Q: The target is a Roadblock/LAMTOR2 domain-containing protein from Methanomicrobiales: MLKQILNKFLILHDVQAAIVIQENGEIIQSMKSGIMIKEELQEVIATIMLDSKKTAAQFGNASLSMVFVEFSDHFLILGPVMEEFYLVVIAKNTANIGQITYEMKKNQDAIVSLL

The starting binder is an antibody Fv, numbered sequentially along each chain: VH: QVQLVQSGAEMKKPGSSVKVSCKASGGSFRKSSFDWVRQAPGQGLEWMGGIFVILDKTKYAEKFQGRLTITADRATNTAYMELSSLRFEDTAIYYCARDLSDLFSDIDFAYWGQGTLVTVSS VL: DIVMTQSPLSLPVTPGEPASISCRSNQSPLDSDGFSFLNWYLQRPGQSPQVLIYFNSKRAPGVPDRFSGSGSGTDFTLKISRVEAEDVGVYYCMQASVTTYTFGPGTKVDIK

Where do they meet?

A: VH covers the target's strands and loops around Glu26 to Met36 and reaches its Lys3 and Gln4. VL lies along the target's N-terminal helix, from Met1 to Ile11. Every structure and binding effect described here comes from computation, not experiment.

Q: Does glycine in place of VH Lys31 do anything to binding at all?

A: Yes, it is predicted to weaken it greatly. This CDR-H1 lysine only grazes target Glu26 and Ile27, yet the variant has no reliable pose. Glycine may loosen the loop or remove a useful charge.

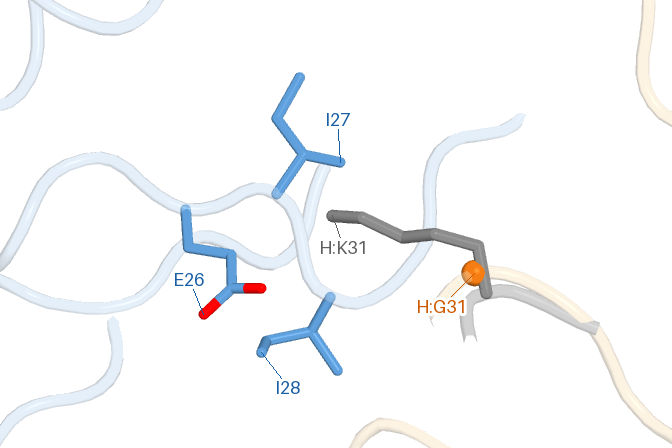
Glycine in place of VH Lys31 near target Glu26, Ile27 and Ile28, with the old side chain gray, the new orange and the target blue. Throughout, dashed lines are the polar contacts of just the one model drawn; the text counts only contacts that most of the models share.

Q: True or false: isoleucine in place of VL Phe35, with valine in place of VL Phe37, would boost affinity.

A: False; predicted affinity stays level. In CDR-L1, Ile35 keeps target Lys8 and Ile11 and adds Asn7, while Val37 keeps Asn7 but loses Ile11. These smaller hydrophobic residues seem to cover the helix comparably, but the parent stays.

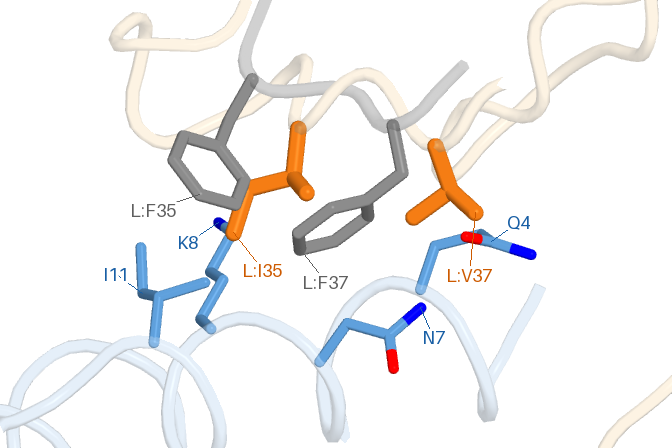
Isoleucine and valine in place of VL Phe35 and Phe37, with target Asn7, Lys8 and Ile11.

Q: Does the variant with tyrosine in place of VH Phe104 outperform the parent?

A: Yes, it is predicted to, and it becomes the parent. Both rings rest against target Met36 from CDR-H3, and this position's backbone hydrogen bond to target Lys32 disappears, so these contacts don't explain the gain.

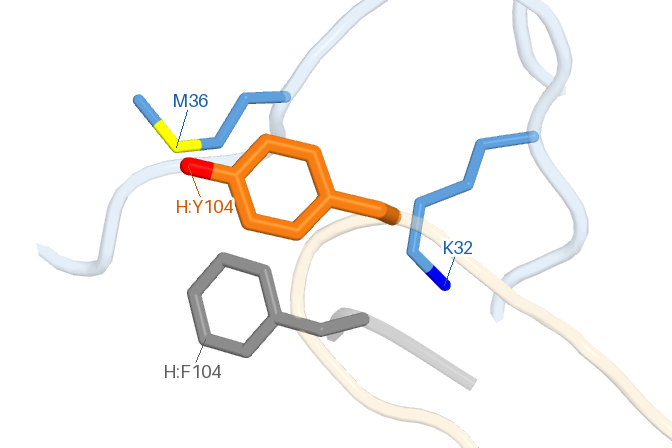
Tyrosine in place of VH Phe104, with target Lys32 and Met36.

Q: Does tyrosine in place of VL Phe35 affect binding?

A: Yes, it weakens modelled binding. The ring keeps target Lys8 but loses Ile11, perhaps because the hydroxyl suits that hydrophobic surface poorly.

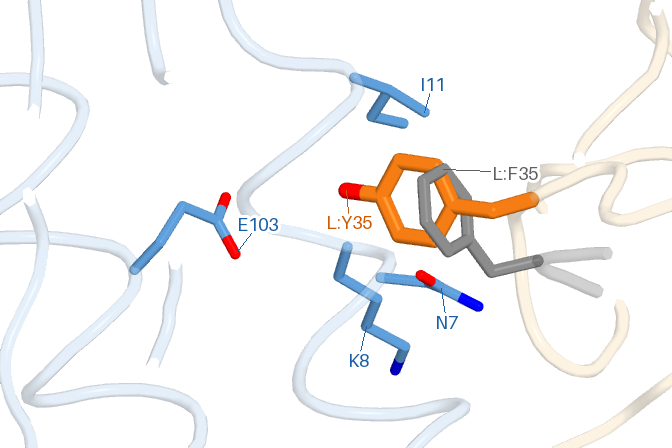
Tyrosine in place of VL Phe35, with target Asn7, Lys8 and Ile11.

Q: True or false: isoleucine in place of VL Thr99 would raise affinity.

A: False; computed affinity falls. In CDR-L3, threonine brushes target Met1, and isoleucine brushes Gln4 as well. Other contacts reshuffle, and VH Asp108 loses its hydrogen bond to target Gln4, which may contribute.

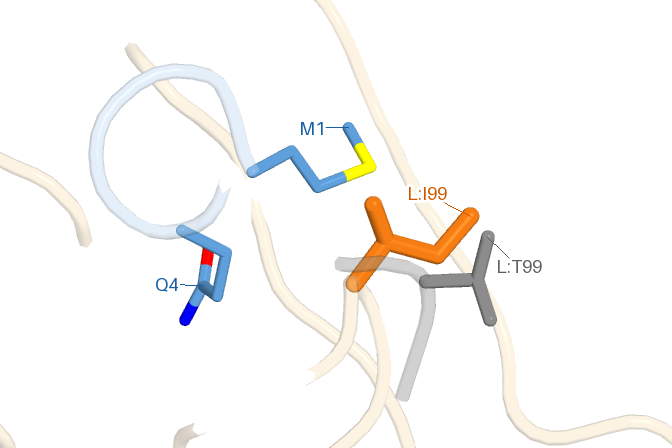
Isoleucine in place of VL Thr99, with target Met1 and Gln4.

Q: Does proline in place of VH Asp102, with asparagine in place of VH Tyr104, beat the parent?

A: No, the pair is predicted to underperform. Position 102 trades a backbone hydrogen bond to target Lys32 for packing against Gln29, and position 104 leaves target Met36. VH Asp106 also loses its salt bridge and hydrogen bond to Lys32. Either mutation could be responsible.

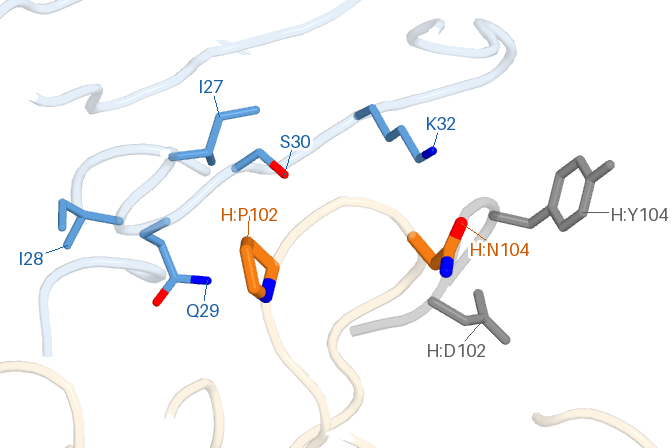
Proline and asparagine in place of VH Asp102 and Tyr104, with target Gln29, Ser30 and Lys32.

Q: Does aspartate in place of VL Phe35 change binding?

A: Yes, predicted binding is far weaker, with no trustworthy pose. A short, charged side chain probably cannot replace the ring's packing against target Lys8 and Ile11, despite the lysine's opposite charge.

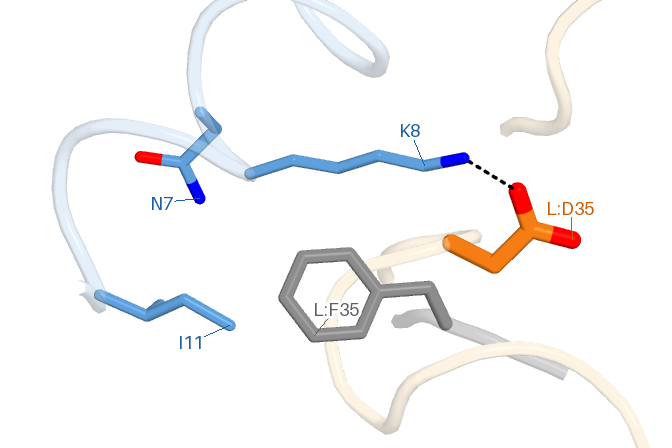
Aspartate in place of VL Phe35, with target Asn7, Lys8 and Ile11.

Q: True or false: glycine in place of VH Asp108 would improve affinity.

A: False; expected affinity drops. This CDR-H3 aspartate forms a salt bridge with target Lys3 and a hydrogen bond with Gln4, whereas glycine makes no lasting contact. New hydrogen bonds elsewhere in the loop apparently don't compensate.

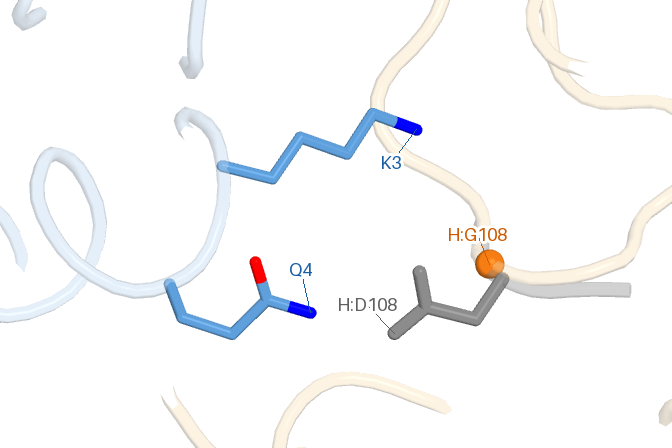
Glycine in place of VH Asp108, with target Lys3 and Gln4.

Q: Does alanine in place of VH Asp102 outperform the parent?

A: No, it underperforms in the predictions. Its backbone hydrogen bond moves from target Lys32 to Ser30, and VH Asp106 loses its bonds to Lys32, as in the proline round. Asp102 may help position the loop.

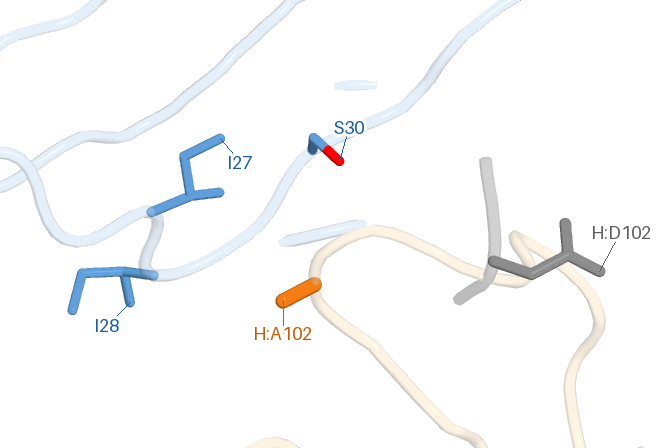
Alanine in place of VH Asp102, with target Ile27, Ile28 and Ser30.

Q: Does asparagine in place of VH Ser105 do anything?

A: Not really, it is predicted to be neutral, so the parent stands. Both small polar residues merely skim target Lys32.

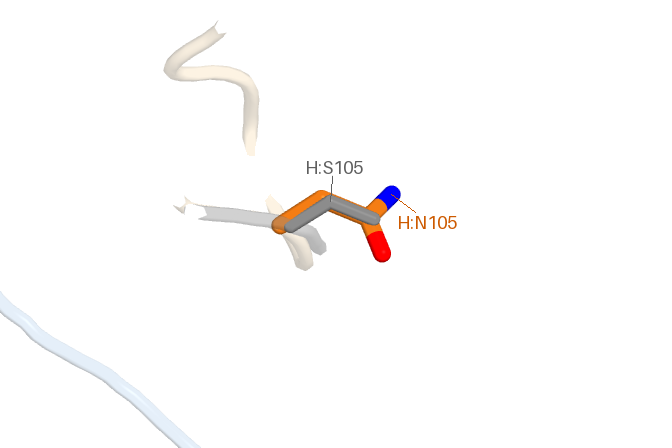
Asparagine in place of VH Ser105, with no target residue close enough to draw.

Q: True or false: proline in place of VH Leu103, with tryptophan in place of VL Phe37, would boost affinity.

A: True, predicted affinity rises, and both carry forward. Trp37 keeps target Asn7 and Ile11, adds Gln4 and Lys8, and hydrogen-bonds to Gln4's backbone, which suits a larger ring with an NH donor. Pro103 gives up target Met36 and only grazes Ser30. The pose also shifts, bringing VH Leu55 against target Phe85, and neither mutation can be credited alone.

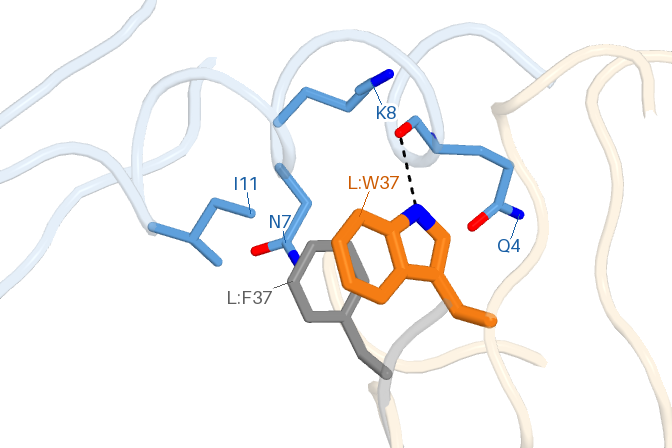
Tryptophan in place of VL Phe37, with target Gln4, Asn7, Lys8 and Ile11.

Q: Does glutamate in place of VL Phe35 do better than this parent?

A: No, its predicted binding is far worse. The ring now lies against target Ile5, Lys8 and Asn107; glutamate reaches only Ile11. As with aspartate, a negative charge seems a poor substitute for hydrophobic packing.

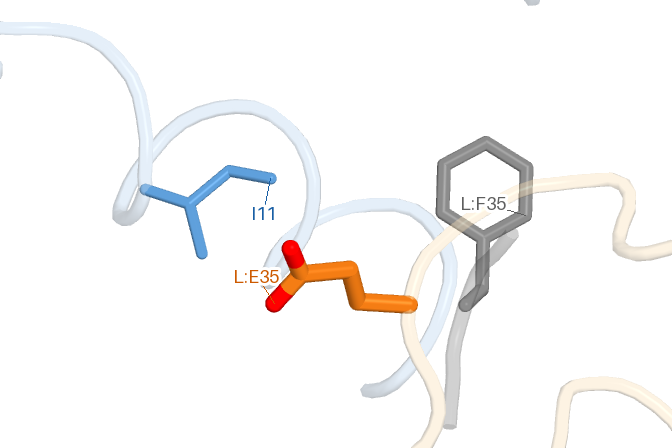
Glutamate in place of VL Phe35, with target Ile11.

Q: Does leucine in place of VL Val98 alter binding?

A: Not really; modelled binding is similar, and valine stays. Both CDR-L3 residues pack against target Ile5 and Leu114 and make a backbone-to-backbone hydrogen bond with Met1, so the extra carbon appears to add little.

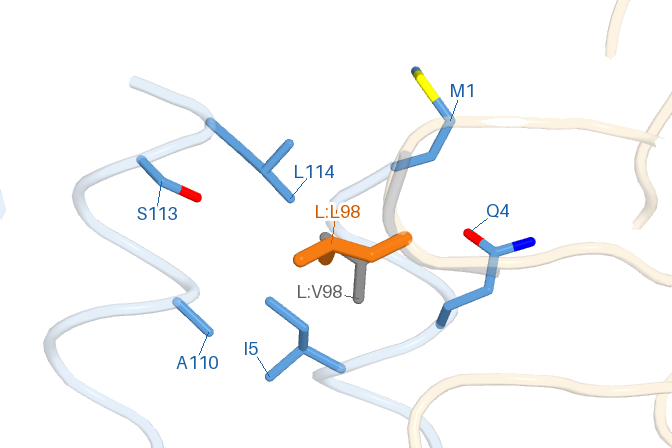
Leucine in place of VL Val98, with target Met1, Ile5 and Leu114.

Q: True or false: asparagine in place of VH Ser101 would increase affinity.

A: True, computed affinity goes up, making this the parent. Serine has no stable contact, while the longer amide hydrogen-bonds to target Gln29. VH Pro103 and Tyr104 also gain hydrogen bonds to the backbone of target Lys32 and Ile35, respectively, suggesting a better-seated CDR-H3.

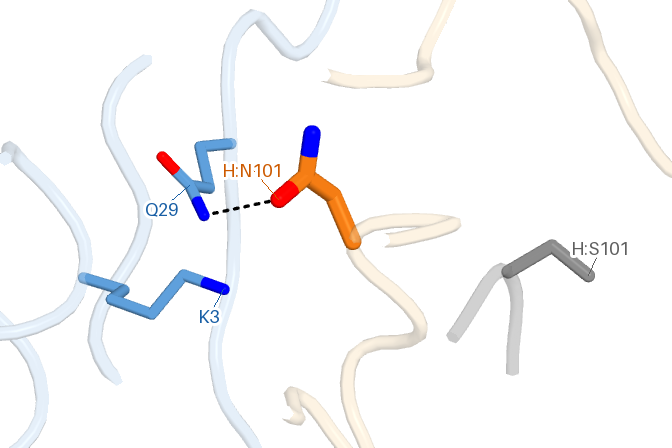
Asparagine in place of VH Ser101, with target Lys3 and Gln29.

Q: Does alanine in place of VL Thr99 outperform the parent?

A: No, it is predicted to fall far short. Alanine sits more snugly against target Met1, but the pose shifts and VH Pro103 loses its hold on target Lys32. Since isoleucine also fares worse, threonine's hydroxyl may support the loop's shape.

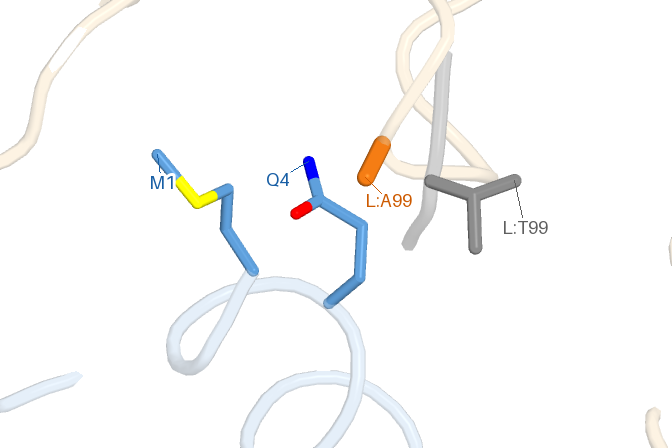
Alanine in place of VL Thr99, with target Met1 and Gln4.

Q: Which design is best overall?

A: The one with VH Asn101, Pro103 and Tyr104 and VL Trp37. It is predicted to bind far better than the start, with moderate confidence in its interface: VH: QVQLVQSGAEMKKPGSSVKVSCKASGGSFRKSSFDWVRQAPGQGLEWMGGIFVILDKTKYAEKFQGRLTITADRATNTAYMELSSLRFEDTAIYYCARDLNDPYSDIDFAYWGQGTLVTVSS VL: DIVMTQSPLSLPVTPGEPASISCRSNQSPLDSDGFSWLNWYLQRPGQSPQVLIYFNSKRAPGVPDRFSGSGSGTDFTLKISRVEAEDVGVYYCMQASVTTYTFGPGTKVDIK

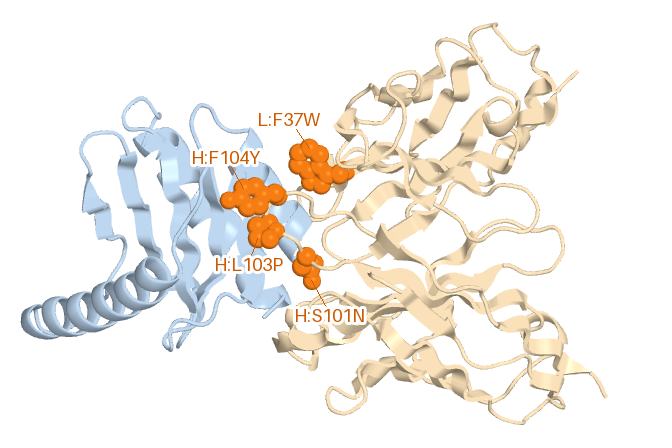
The final complex, with the target pale blue, the binder pale orange and side chains that differ from the start as orange spheres.

Q: What does this target want from a binder?

A: Along its N-terminal helix, the predictions favor hydrophobic cover: phenylalanine at VL 35, valine or leucine at VL 98, and tryptophan at VL 37, though that gain is shared with VH Pro103. Target Lys3 takes acidic partners at VH 99, 106 and 108, of which only Asp108 is tested. Target Gln29 suits an amide at VH 101, and the Lys32 to Ile35 stretch suits tyrosine at VH 104. Untested contacts complete the interface: VH Phe52, Ile54 and Leu55 around target Ile28, VH Arg30 with target Glu26, and VH Trp47 and VL Tyr101 against target Met1.

The predictions disfavor acids or tyrosine at VL 35, glycine at VH 31 or 108, and alanine at VH 102. They also favor keeping VL Thr99, which, like VH Lys31, seems to matter more than its light contact suggests.